Designing a minibinder for a Bacillaceae DUF2812 domain-containing protein

The binder covers a surface of strands and loops on its target, a DUF2812 domain-containing protein from Bacillaceae. Leucines and aromatic rings offer hydrophobic packing there, while charged side chains offer salt bridges.

Target sequence: MKKVKYRLFLDHEKEEKWINDMAVNGWNLEKFAFSRFIFTKGEPGKFVYRNELISGMSTTEKKDYFEILKDSGITIIQEFGGWIYMKKANPTVHLKYLQI

Starting binder, 94 residues: MSEEEKEILALILLQVMREEKAENQSKRKGKKKRKAKSNSKSKKKLIKKLIKKFMKLYKDDAKEDLKRFKKDPDDDTYKEFISDVNEVMKFFKR

Backbone model:
Amino acid sequence: MKKVKYRLFLDHEKEEKWINDMAVNGWNLEKFAFSRFIFTKGEPGKFVYRNELISGMSTTEKKDYFEILKDSGITIIQEFGGWIYMKKANPTVHLKYLQI
Amino acid sequence: MSEEEKEILALILLQVMREEKAENQSKRKGKKKRKAKSNSKSKKKLIKKLIKKFMKLYKDDAKEDLKRFKKDPDDDTYKEFISDVNEVMKFFKR
């Protein structure tokens, strides 16, 4: 089951918080473009999401960094506007043990 | 300006701002000012590129989605979207 949302955020921290709020309510971000977000229904809190600014990295630096993220169990959802949007499966412990 | 035009403008303005912020942060090393700072041609090219890409998304997907959401009283998506659009427009009116 999919849900489509249209949101515009001036603040990337508010965007990240909202994406995680959707996830705790059972809506996992699948992809987005131009403020159109597509969520898939899933287990609440299964994934933790983070947005990170990566502008200024060379192509080689990005490749190396993305490999490190993948080796750490992090899935890159999308690169957009100099930012990456990524997720990691939530361990069996609560999110409060995960540091931003 | 029509509601549709305001929606499109807000999305473009937000994306232009995000692209400019990302580019500016990548320039931290060697604080050399690019003397081509009167770079309005490059900014116009970015805006035209974003308009083209967004109008394709809008025509293919968003127009029908938003039309459906506007008519659905049980779904807050359109109300949330319009609230966001107004906030962006207010921010850029300065």

The binder's first helix lies against the target loop carrying Leu8, Phe9 and Leu10, and reaches target Phe34 and Phe80. Its second helix covers target Tyr6, Phe34 and Arg36, and its third follows the target from Lys5 to Leu10.

Every structure and outcome here is computed, not measured in a laboratory. Each mutant is compared with the parent sequence, the best design so far, and its mutations carry forward only where stated.

Problem: What does D61V/F81Q do to the starting binder?

Solution: Predicted affinity decreases sharply. Binder Asp61 originally rests on target Arg36, and binder Phe81 on target Tyr6 and Leu8, but the mutant cannot be placed reliably. Trading an aromatic ring for a polar amide plausibly costs hydrophobic packing, though either mutation could be responsible.

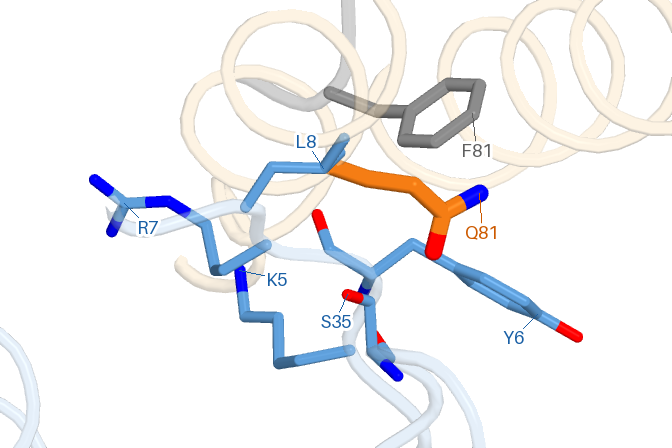
F81Q, with the old side chain gray, the new one orange, and target residues including Tyr6 and Leu8 blue. Throughout, dashed lines are the polar contacts of just the one model drawn; the text goes by what most predictions agree on, which may be fewer bonds.

Problem: How does E19L/F54N fare?

Solution: It is a much poorer predicted binder, with no dependable pose. In the parent sequence, Glu19 grazes target Gly81 and Phe54 meets target Phe34. Asparagine probably cannot replace that aromatic pairing, but this mutant does not separate the two changes.

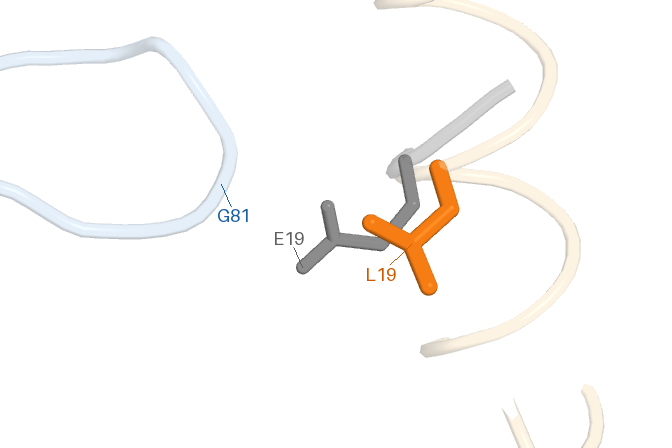
E19L beside target Gly81.

Problem: What follows from A10Y?

Solution: The modelled interaction gets much weaker. Binder Ala10 only brushes target Leu8, and with tyrosine the binding position becomes uncertain. There may be too little room for a ring.

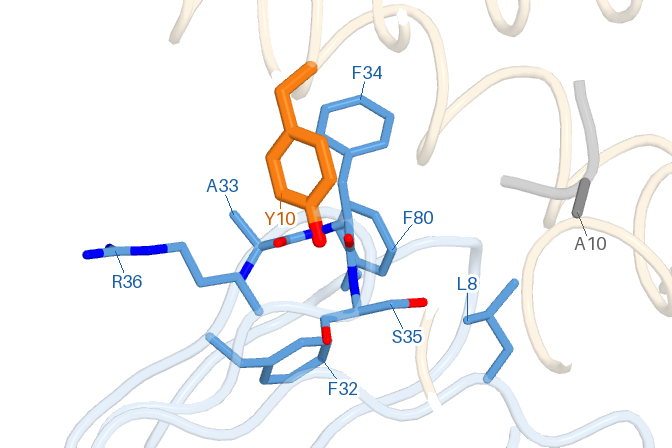
A10Y among target residues including Leu8, Phe34 and Ser35.

Problem: Does K29R change anything?

Solution: Predicted affinity stays about level, and the parent sequence is kept. Lys29, in a binder loop, has no lasting target partner. Arginine reaches target Gly56, a contact that apparently adds little.

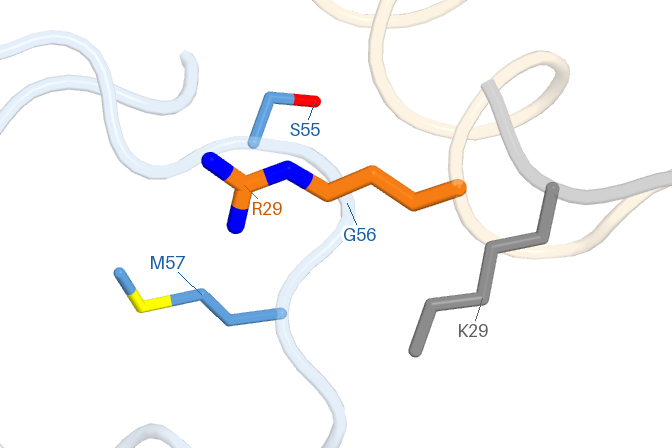
K29R near target Ser55, Gly56 and Met57.

Problem: What happens with E23R?

Solution: Predicted affinity decreases greatly. Neither side chain holds on to the target, yet the binder shifts, and its Gln15, Gln25 and Ser26 leave target Phe34, Leu53 and Ser55, respectively. Direct contacts do not explain why this charge reversal moves it.

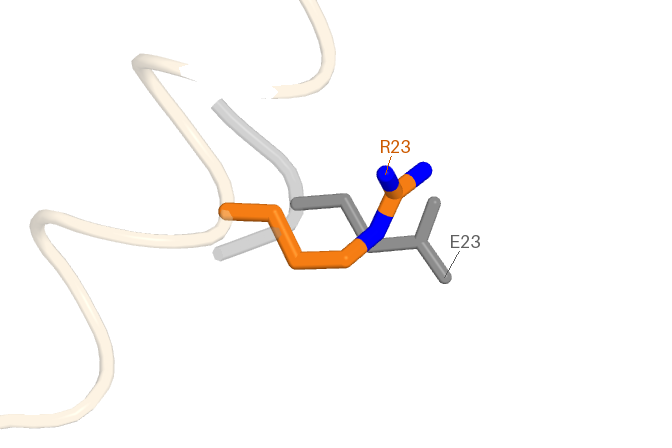
E23R, with no target residue near enough to show.

Problem: How does the second helix respond to D65T?

Solution: The modelled interaction becomes far weaker. Binder Asp65 sits against target Tyr6, hydrogen-bonds to it and forms a salt bridge with target Arg36. The mutant has no convincing placement, perhaps because neutral threonine cannot sustain this network.

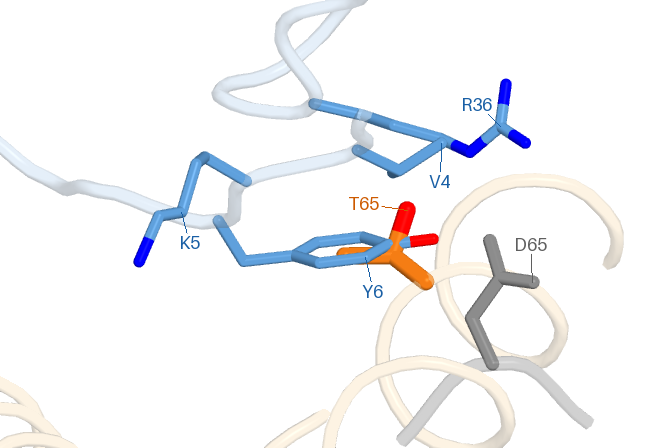
D65T with target Tyr6 and Arg36.

Problem: What is the effect of L14E/K53R?

Solution: This is a far poorer predicted binder. Binder Leu14 covers target Leu8, Phe9 and Leu10, and binder Lys53 leans on target Phe34. Neither replacement keeps a stable contact, and the binder moves. A charge against the hydrophobic loop is a likely, but unisolated, cause.

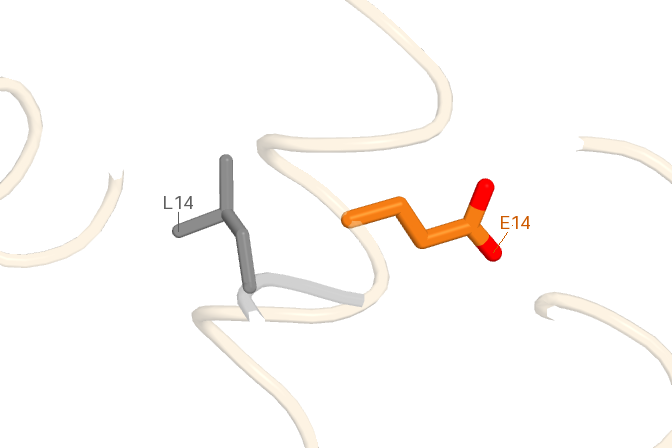
L14E, with no target residue in drawing range.

Problem: Where does D84M lead?

Solution: Predicted affinity decreases steeply. Binder Asp84 forms a salt bridge with target Arg7 and a hydrogen bond to the target's Leu8 backbone. Methionine touches target Tyr6 and Leu8 in an altered pose, but that packing seems a poor substitute for the polar bonds.

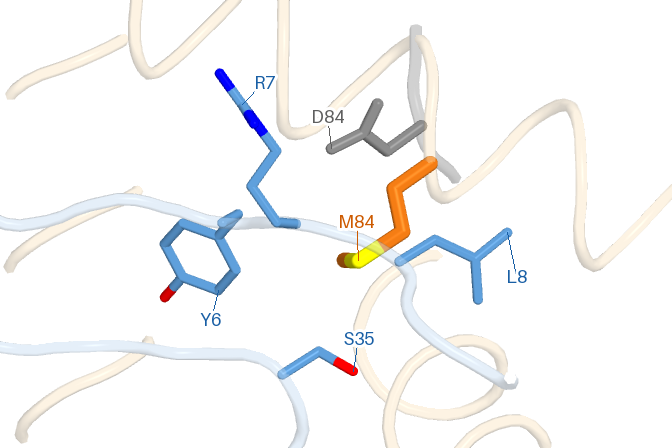
D84M beside target Tyr6, Arg7 and Leu8.

Problem: What about F81L/D84Q?

Solution: The modelled interaction is much weaker, and no reliable pose emerges. Leucine offers target Tyr6 and Leu8 less surface than binder Phe81, while glutamine lacks the charge that pairs binder Asp84 with target Arg7. Either loss could matter.

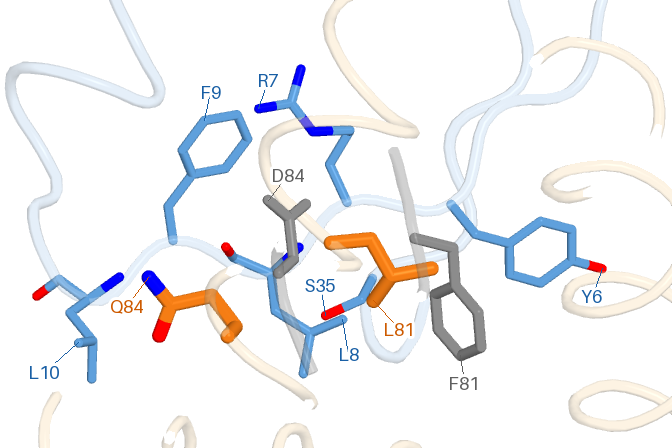
F81L/D84Q along target Tyr6 through Leu10.

Problem: How does T77N/E80Q compare?

Solution: It is a much poorer predicted binder. Target Lys5 originally has a hydrogen bond with binder Thr77 and a salt bridge with binder Glu80. After a shift, asparagine still touches that lysine and bonds to the target's Tyr6 backbone, while glutamine lies on target Arg7. These contacts apparently fail to compensate.

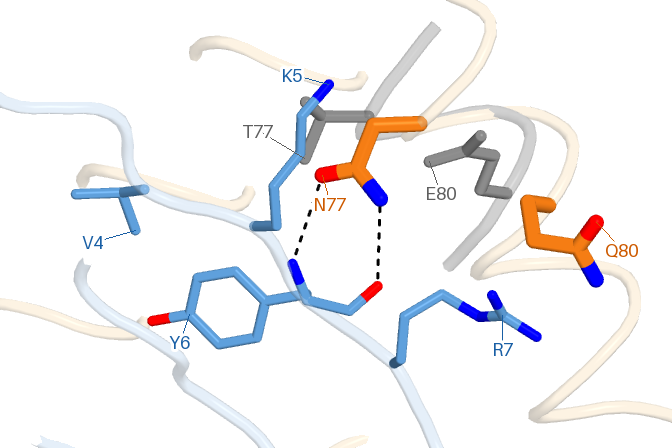
T77N/E80Q with target Lys5, Tyr6 and Arg7.

Problem: What comes of L11M/S26A?

Solution: Predicted affinity decreases. Binder residue 11 moves from target Leu8 to Phe80, and binder residue 26 loses target Ser55. The first helix settles differently, pulling its Leu14 off target Leu8 and Leu10, which may explain the decline without singling out either mutation.

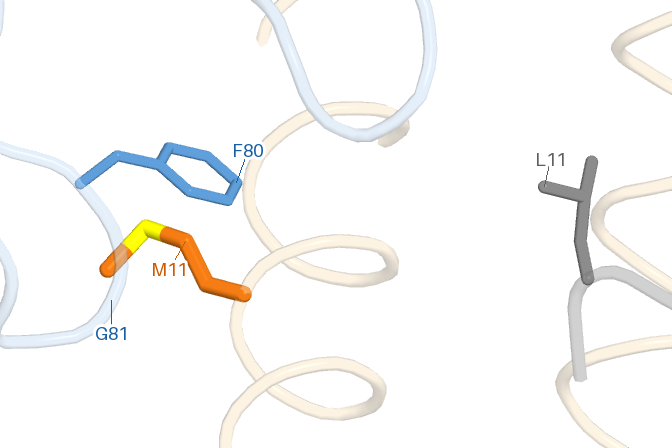
L11M near target Phe80 and Gly81.

Problem: What comes of L11I/K21N?

Solution: Predicted affinity increases, and this mutant becomes the parent sequence. Binder Ile11 keeps leucine's contact with target Leu8 and adds target Phe34, while binder Glu19 settles onto target Gly81. Binder residue 21 has no persistent partner before or after. Isoleucine's branched shape may suit the space between the two hydrophobic loops, although K21N could contribute.

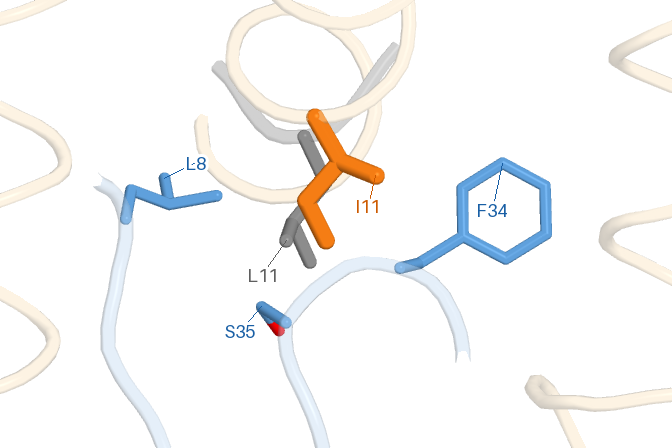
L11I with target Leu8, Phe34 and Ser35.

Problem: How does the new parent sequence take E87R?

Solution: The modelled interaction gets far weaker. Binder Glu87 lies against target Leu10, whereas the mutant has no trustworthy pose. Bulk or reversed charge may matter, but that contact alone does not explain the drop.

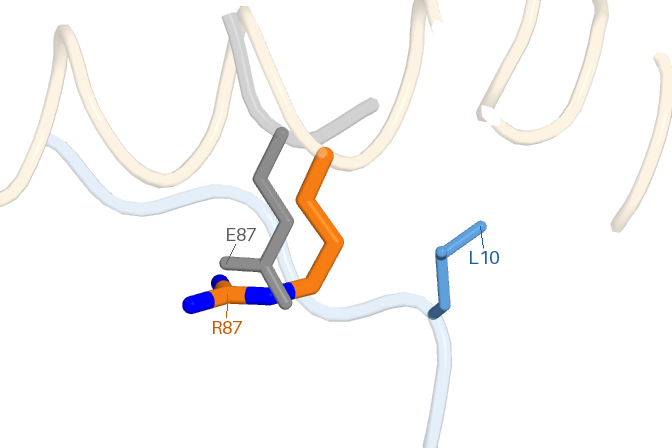
E87R beside target Leu10.

Problem: What does L57K/V88E do?

Solution: Predicted affinity decreases sharply, and the binder's placement becomes uncertain. In the parent sequence, Leu57 touches target Ala33, and Val88 touches target Leu8 and Leu10. Both mutations put charge at nonpolar contacts, where shedding water is probably costly.

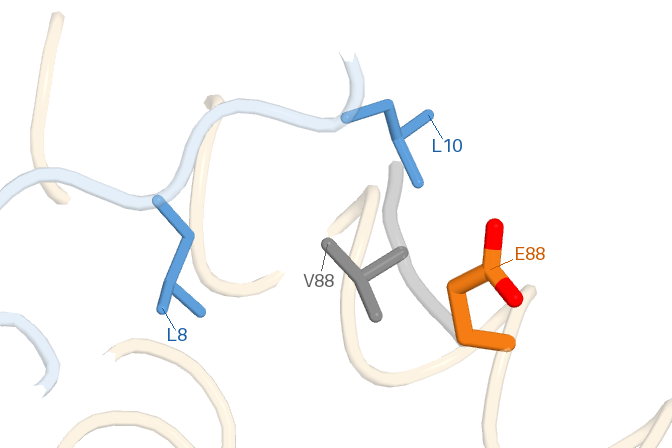
V88E facing target Leu8 and Leu10.

Problem: How does E23I/Y58L turn out?

Solution: It is a far poorer predicted binder. Binder Glu23 only skims target Ser55, and neither binder Tyr58 nor the replacements engage the target consistently. Contacts elsewhere with target Gly81, Leu53 and Arg36 disappear, suggesting an indirect effect.

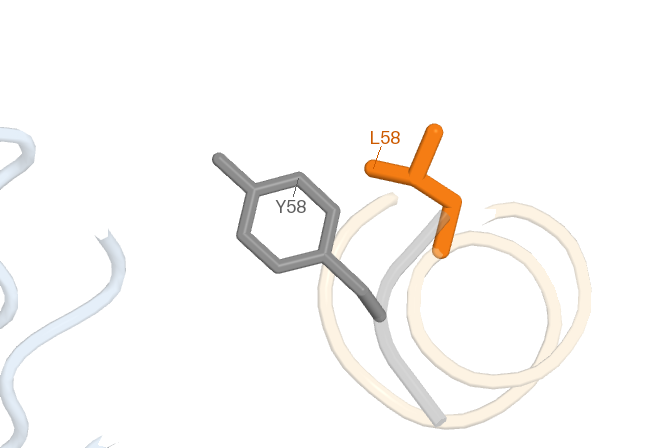
Y58L, with no target residue close enough to appear.

Problem: And K29E/Y58R?

Solution: The modelled interaction gets weaker. Binder residue 29 trades a glancing touch on target Leu53 for one on Gly56, and binder residue 58 remains unengaged. Binder Asp61 exchanges packing against target Arg36 for a hydrogen bond through its own backbone. These changes offer no clear explanation.

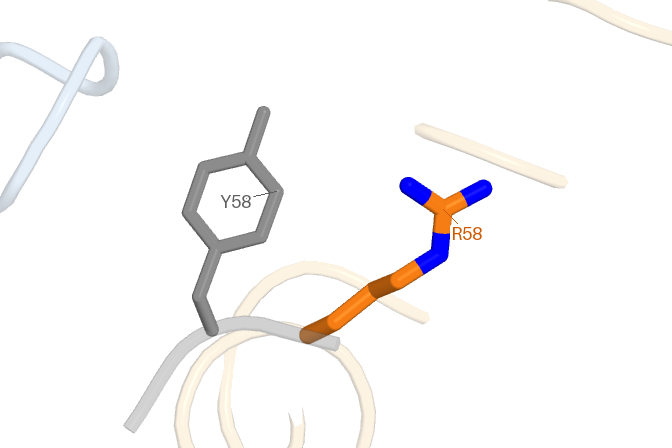
Y58R, without any target residue in range.

Problem: What results from V88I?

Solution: Predicted affinity is essentially unchanged, so valine stays. Both side chains cover target Leu8 and Leu10, suggesting that the site tolerates an extra carbon without rewarding it.

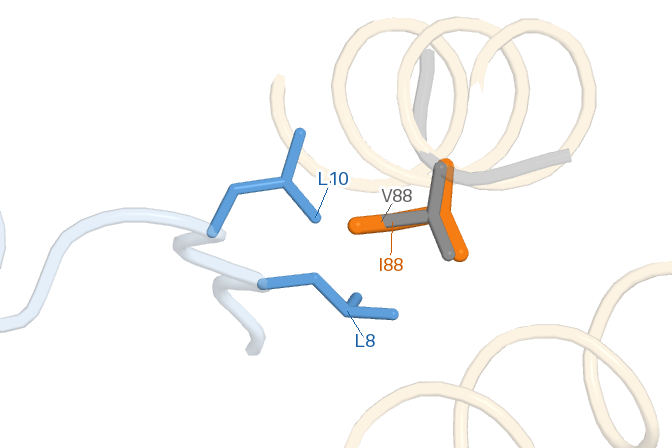
V88I against target Leu8 and Leu10.

Problem: What does E19L do by itself?

Solution: The modelled interaction gets stronger, and the mutation is kept. Where binder Glu19 met target Gly81, leucine meets target Phe80, plausibly a good match for its nonpolar side chain. Binder Arg18 gains contact with target Phe80 and a hydrogen bond to target Tyr85, and binder Ala22 reaches target Gly81. This points to F54N as the liability in E19L/F54N, although the parent sequences differ.

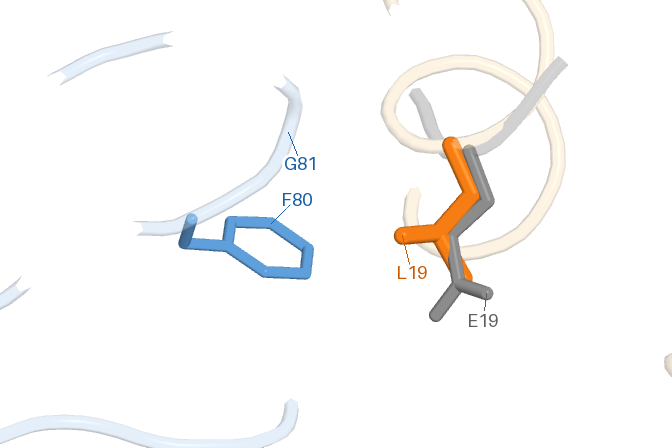
E19L with target Phe80 and Gly81.

The best design overall is L11I/E19L/K21N, a far better predicted binder than the start: MSEEEKEILAIILLQVMRLENAENQSKRKGKKKRKAKSNSKSKKKLIKKLIKKFMKLYKDDAKEDLKRFKKDPDDDTYKEFISDVNEVMKFFKR

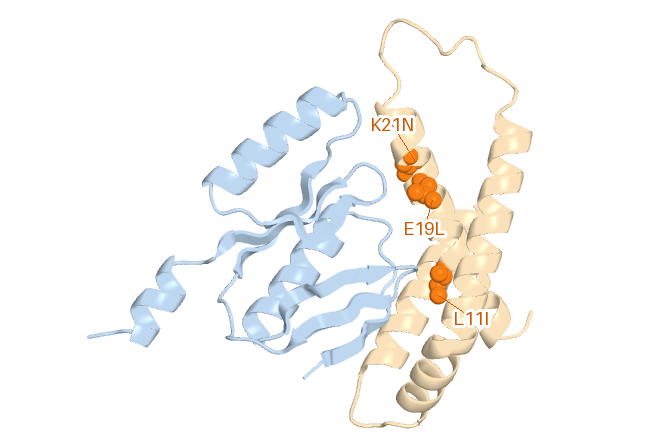
The final complex, with the target pale blue, the binder pale orange, and the L11I/E19L/K21N side chains as orange spheres.

The predictions favor hydrophobic cover for target Leu8, Leu10, Phe34 and Phe80. On the binder, that means aliphatic Ile11, Leu14 and Leu19, valine or isoleucine at 88, and aromatic Phe54 and Phe81, though several of these were changed only in pairs.

They also favor keeping matched polar partners: binder Asp65 with target Tyr6 and Arg36, binder Asp84 with target Arg7 and the Leu8 backbone, and binder Thr77 and Glu80 with target Lys5. Binder Arg18, never mutated, links target Glu15, Tyr85 and the Phe9 backbone.

In the binder, the predictions disfavor a bulky ring at 10, charge at the hydrophobic positions, neutral replacements for the salt-bridging acids, and arginine at 23 or 87. Even a position with little target contact cannot be assumed free to change.